Target, an Mtc1 family protein from bacteria (possibly one domain of it): MAWTWRFEKSDGTETEPALQPEEFPTQGDAESWIGEYWKELLEGGAAQVTLFEDSTKIYGPMSLQADGA

Starting binder, a 125-residue nanobody: EVQLLESGGGLVQPGGSLRLSCAASGRTSILWSMGWFRQAPGKGREFVATIRTRIPGYYYGDSVKGRFTISRDNSKNTAYLQMNSLRAEDTAVYYCAAATRFGINPYDEDEYDYWGQGTQVTVSS

Predicted starting complex, target first:
Amino acid sequence: MAWTWRFEKSDGTETEPALQPEEFPTQGDAESWIGEYWKELLEGGAAQVTLFEDSTKIYGPMSLQADGA
Amino acid sequence: EVQLLESGGGLVQPGGSLRLSCAASGRTSILWSMGWFRQAPGKGREFVATIRTRIPGYYYGDSVKGRFTISRDNSKNTAYLQMNSLRAEDTAVYYCAAATRFGINPYDEDEYDYWGQGTQVTVSS
């Protein structure tokens, strides 16, 4: 099972992130990676992220911006 | 495990202010958000506010926007709820809640894994 992020602009269109993660073995690992690199991701143009397990959307989009409501 | 301890509740007149605190202890590094729900007698729990703890971000319920401000102190694992312009309808038990996942619906109480015992806020003239 592979956990991956889709990186998106604020309008929901996919974007190429400043950092390209490998696949993660667990959901917790994927989320911890966001906690580590959220600032670089924002500076590189990714405004929100969507989580997948293999091809199944688990949740998202989740904003990386402070005003996420 | 995580323990949450609320404080700061009390009796206040309409238009007054209170500040609630929620101190987290235990394995707090697993938390992604801390927030507040409230429950008036005979009603379900209503979302008040949530703040993310590992990346920036906050959410407010519609009934408290502009009056309440959520914040936290990174060094103390403590979230604060500043409640201004209080009204009689704000009277409730306020519960601190915490979630261990990044991707949650912040408005949904079932997304929160840890809960405090509650602190009473009473707004009465």

The site comprised a helical face of the target (E31, S32, I34, G35, W38), the strand residue Y59 and the loop from G60 to A69. Numbering is sequential along each chain and follows no antibody scheme. All structures and binding effects here were computed, and none was measured.

At the start, the binder's W32 in CDR1 lay against target E31 and G35. From CDR2, R52 hydrogen-bonded to the target loop, while I55 and P56 rested on target W38. From CDR3, F102 sat in a largely hydrophobic patch and G103 made a backbone hydrogen bond to target Y59.

## Round 1: R52Y

With R52Y, the binder was predicted to hold the target far less firmly. R52 had hydrogen-bonded to the backbone of target S63 and Q65, whereas the variant could not be placed reliably. Tyrosine probably could not reproduce the reach and hydrogen-bond donors of arginine.

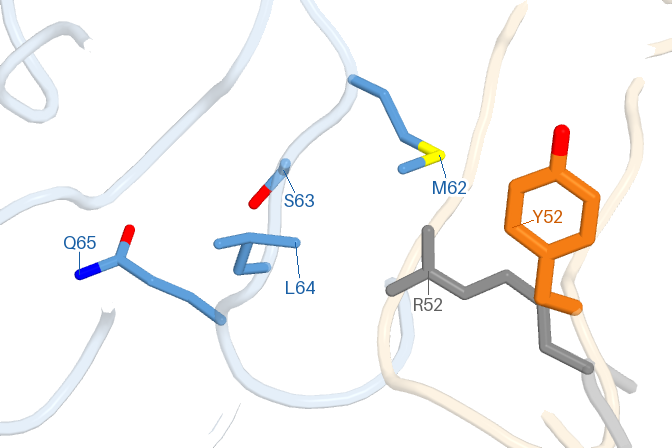
R52Y near target M62, S63, L64 and Q65, with the old side chain gray, the new one orange and target residues blue. The close-ups each come from a single predicted structure, whose polar contacts are dashed; a bond that most other predictions lack is treated as absent in the text.

## Round 2: P56L

The entry for P56L read: a severely impaired binder, by prediction. The proline had rested on target W38, and no trustworthy pose emerged with leucine. Since both are hydrophobic, the loss may reflect proline's compact shape or its stiffening of CDR2.

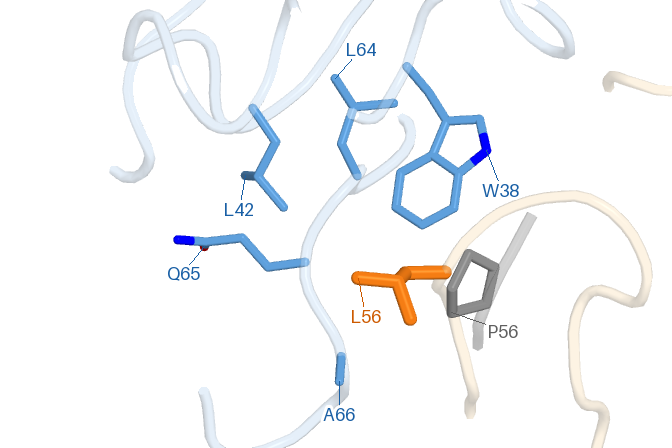
P56L with target W38, L42 and L64 to A66.

## Round 3: I55F

The predicted affinity of I55F came out far behind the parent sequence. I55 had also leaned on target W38, but the variant's position was uncertain. An aromatic ring can pair well with tryptophan, yet it may have been the wrong shape for this space.

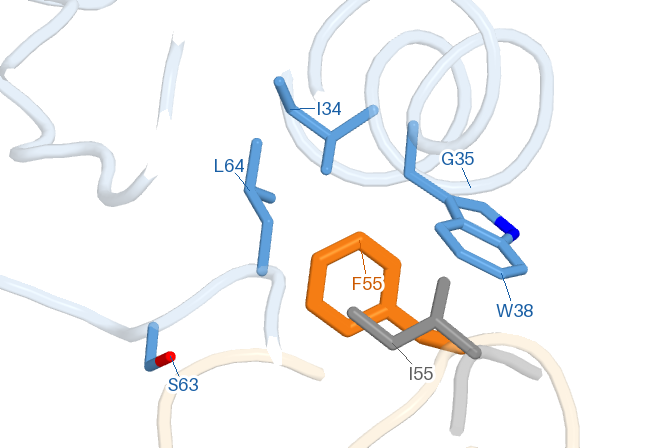
I55F with target I34, G35, W38, S63 and L64.

## Round 4: Y59K

When Y59K was introduced into the binder's CDR2, predicted binding was essentially unchanged. The tyrosine had only grazed target M62. Lysine hydrogen-bonded to the backbone of target D67 and touched A69, while binder R52 reached A69 and binder Y58 gained a backbone hydrogen bond with target G68. These additions brought no clear benefit, perhaps because the end of the target chain is mobile. The change was not kept.

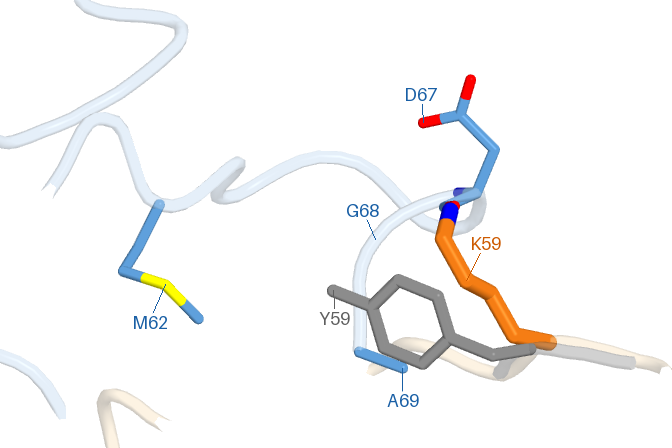
Binder Y59K with target M62, D67, G68 and A69.

## Round 5: G57L

With G57L, the modelled hold on the target was much weaker. This CDR2 glycine had just brushed target A66, and the leucine variant had no dependable pose. A side chain here might crowd the target loop or disturb a turn that needs glycine's flexibility.

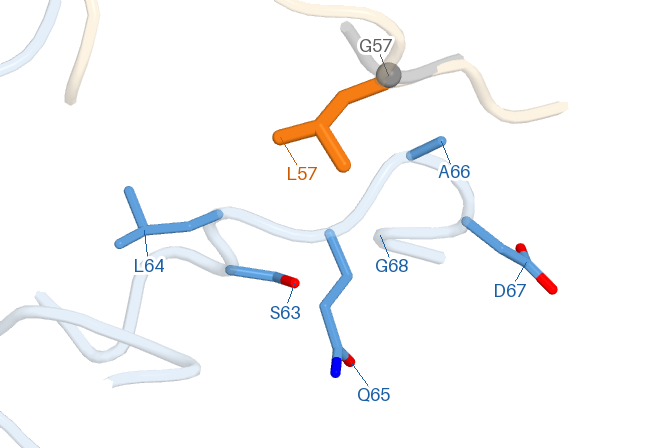
G57L laid onto the earlier design's pose, with target S63 to G68.

## Round 6: I55P

For I55P, the computed verdict was a greatly impaired binder. Isoleucine's contact with target W38 gave way to an unresolved binding mode. Proline is shorter and restricts the backbone; together with the phenylalanine result, this suggested that the position needed isoleucine's particular shape.

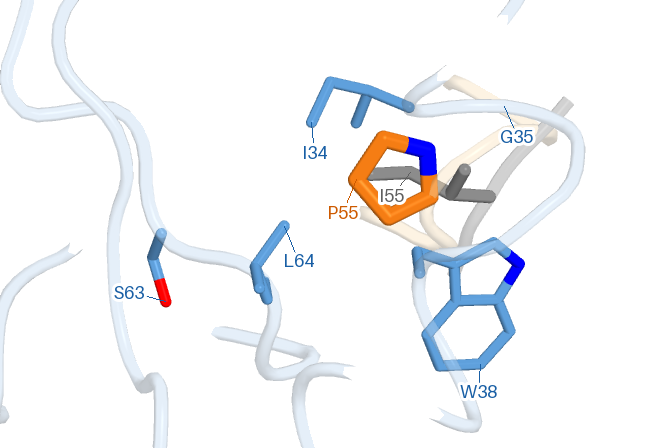
I55P with target I34, G35, W38, S63 and L64.

## Round 7: G103D

Set against the parent sequence, G103D fell far behind in predicted affinity. The glycine backbone had hydrogen-bonded to target Y59, and the variant found no convincing placement. Aspartate may have been costly to bury beside the largely nonpolar side chains of target Y59 and M62.

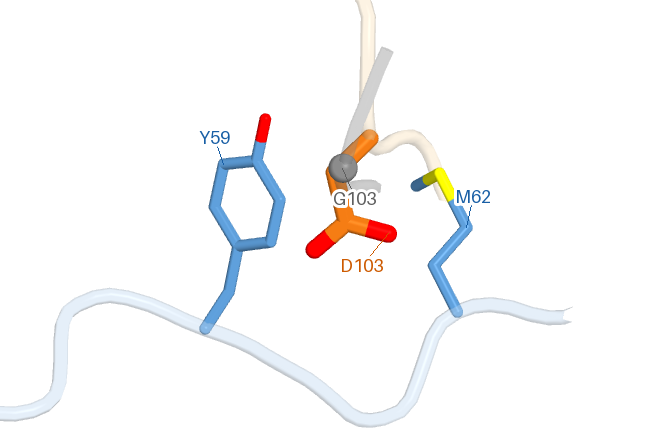
G103D with target Y59 and M62.

## Round 8: G57K

Introducing G57K sharply weakened predicted binding. Glycine's light touch on target A66 was replaced by no reliable arrangement. Lysine fared like leucine despite the nearby acidic target D67, which pointed to space or backbone shape more than charge.

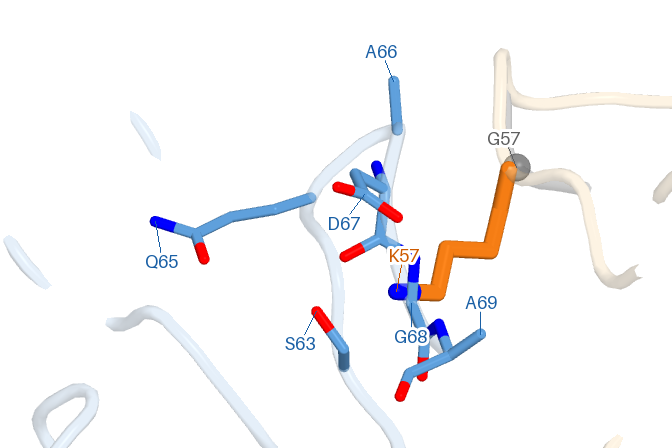
G57K laid onto the earlier design's pose, with target S63 and Q65 to A69.

## Round 9: R52F

With R52F, the binder was expected to grip the target far more loosely, and its pose was left in doubt. The phenylalanine side chain cannot donate the hydrogen bonds that arginine made to the backbone of target S63 and Q65, a likely cause shared with the tyrosine result.

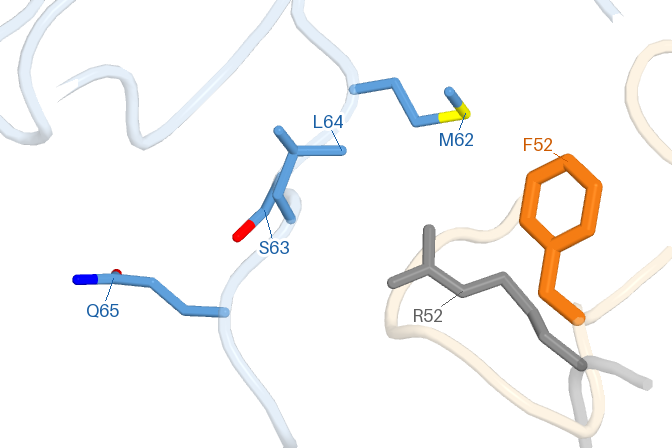
R52F with target M62 to Q65.

## Round 10: G103P

G103P was entered as a heavily impaired binder in the prediction. No credible complex replaced the one in which glycine hydrogen-bonded to target Y59. Proline lacks a backbone NH and constrains the chain, so it may have distorted CDR3.

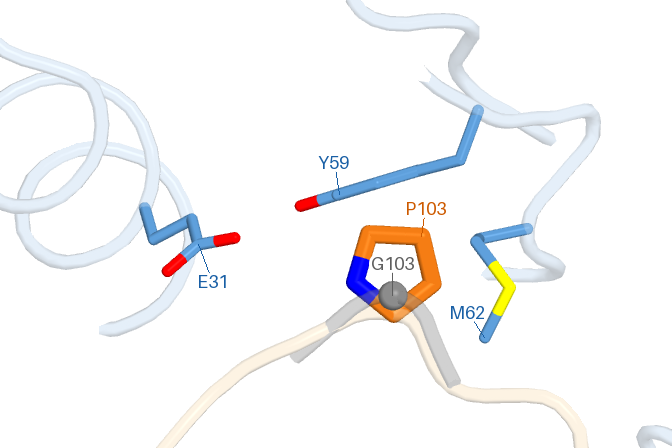
G103P laid onto the earlier design's pose, with target E31, Y59 and M62.

## Round 11: G103Y

The predicted affinity of G103Y came out ahead of the parent sequence. The backbone hydrogen bond to target Y59 gave way to packing against target Y59 and M62. Binder R52 and I55 also gained contact with M62, and binder Y58 with target A66. Meanwhile, R52 lost its hydrogen bond to target Q65, and binder F102 lost touch with target V49.

The ring plausibly covered a nonpolar surface that glycine left open and that neither aspartate nor proline suited. G103Y became the parent sequence.

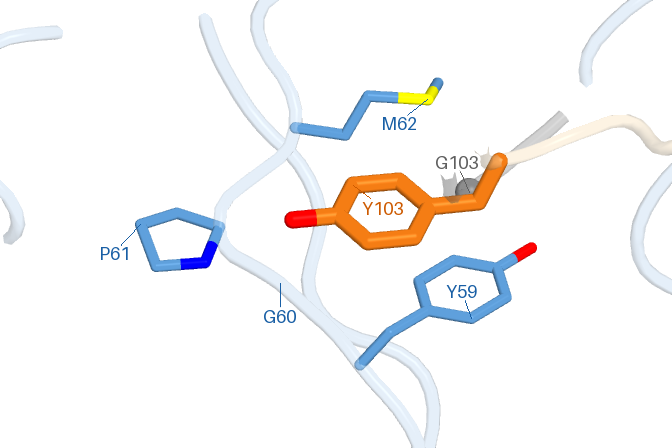
G103Y with target Y59, G60, P61 and M62.

## Round 12: R52F

When R52F was introduced into the new parent sequence, predicted binding was greatly weakened. Here arginine had lain against target M62 and hydrogen-bonded to the backbone of S63. The variant again lacked a reliable pose, suggesting that nonpolar contact could not substitute for that bond.

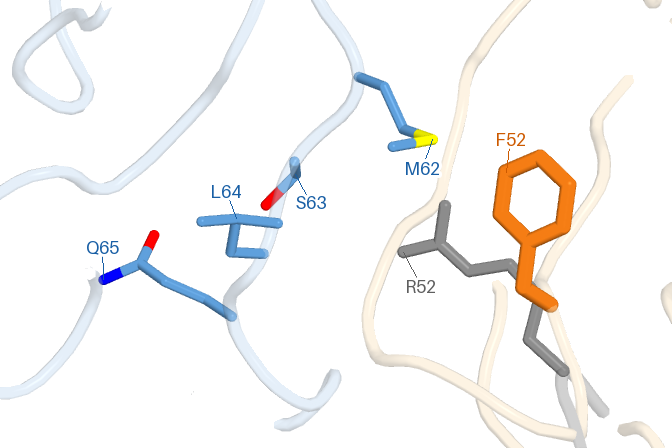
R52F in the G103Y background, with target M62 to Q65.

## Round 13: R52V

With R52V, the computed hold on the target was far weaker, and the binder's placement was unclear. Valine is short and offers no side-chain donor for the target S63 backbone. Small and large replacements had now fared alike, implicating the loss of arginine's long, polar side chain.

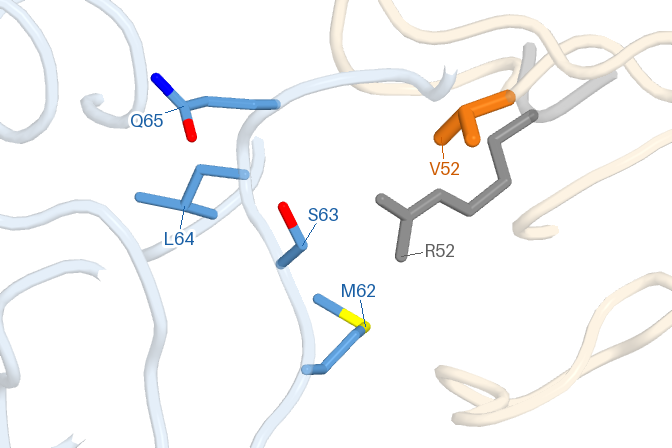
R52V with target M62 to Q65.

## Round 14: G57A

The predicted verdict on G57A was a strongly impaired binder. Glycine had skimmed target Q65 and A66, and the alanine variant could not be positioned with confidence. Such faint contacts did not explain the loss. That even a methyl group was rejected implied a very tight space or a backbone conformation favoring glycine.

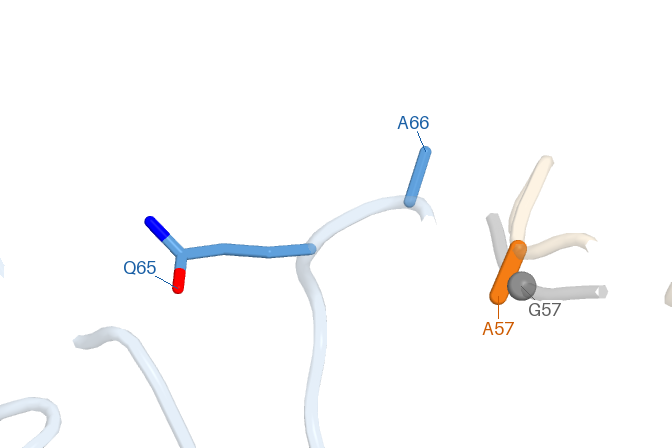
G57A with target Q65 and A66.

## Round 15: Y58I

In predicted affinity, Y58I came out about even with the parent sequence. This CDR2 tyrosine had lain against target A66 and D67, with a backbone-to-backbone hydrogen bond to A66. Isoleucine only brushed target A66 and A69. Contacts with this end of the loop again seemed to matter little, and the change was not carried forward.

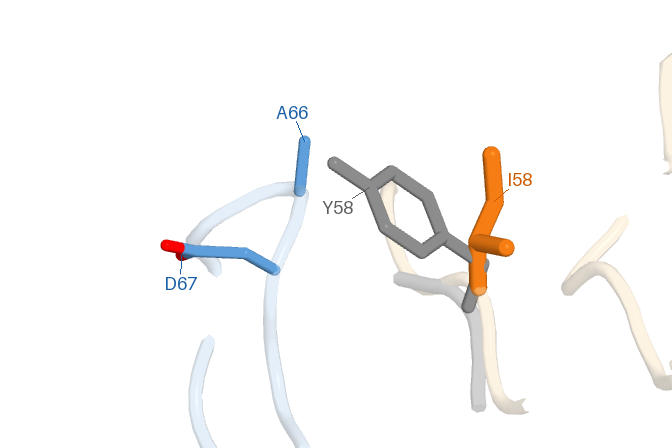
Y58I with target A66 and D67.

## Round 16: F102M

When F102M was introduced into the parent sequence, predicted binding improved. Phenylalanine had touched target W5, E31, I34, Y59 and M62. Methionine retained E31, I34 and M62, while binder R52 lost its contact with M62. The reduced contacts did not explain the gain, though a flexible hydrophobic chain may have fitted more easily beside the binder's Y103. The change was kept.

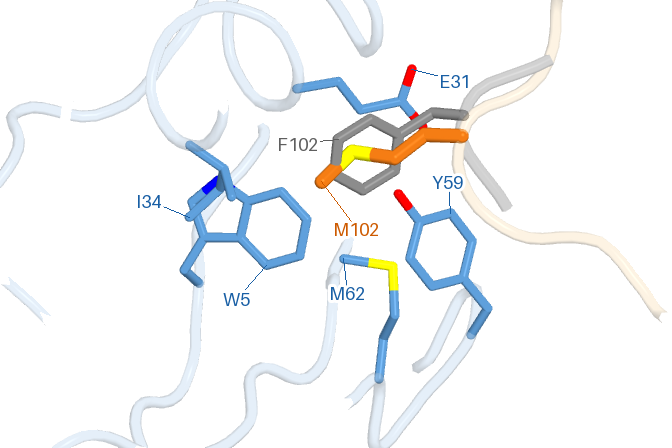
F102M with target W5, E31, I34, Y59 and M62.

## The resulting design

The best design overall carried F102M+G103Y. It was predicted to bind far better than the starting binder, with moderate confidence in the modelled interface.

Final sequence: EVQLLESGGGLVQPGGSLRLSCAASGRTSILWSMGWFRQAPGKGREFVATIRTRIPGYYYGDSVKGRFTISRDNSKNTAYLQMNSLRAEDTAVYYCAAATRMYINPYDEDEYDYWGQGTQVTVSS

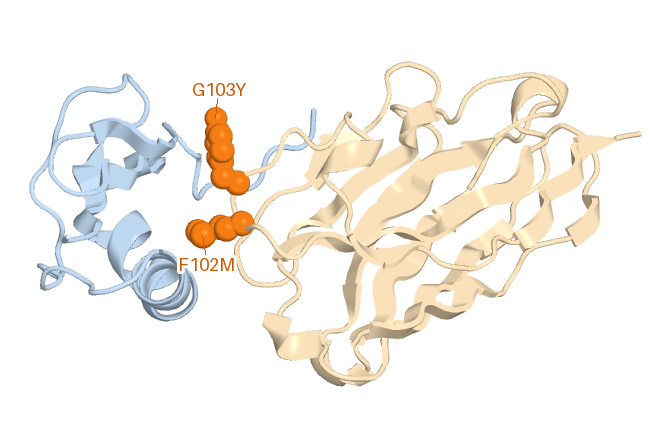
The whole final complex, with the target pale blue, the binder pale orange and the changed side chains as orange spheres.

## What this target wants

The predictions favored hydrophobic coverage of target M62 and its surroundings. In CDR3, that meant methionine over phenylalanine at binder position 102, against target E31, I34 and M62, and tyrosine at 103, against target Y59, G60 and M62. Methionine was tested only alongside that tyrosine.

In CDR2, they favored arginine at 52 to hydrogen-bond with the target S63 backbone, isoleucine at 55 against target W38 and M62, proline at 56 against target W38 and A66, and glycine at 57. Binder W32 stayed against target E31 and G35, but was never varied. Binder positions 58 and 59 each tolerated the one replacement tried, and extra contacts with the target's last few residues brought no clear predicted gain.

The changes to avoid, by these predictions, were aromatic or short nonpolar residues at binder position 52, phenylalanine or proline at 55, leucine at 56, even a small side chain at 57, and aspartate or proline at 103.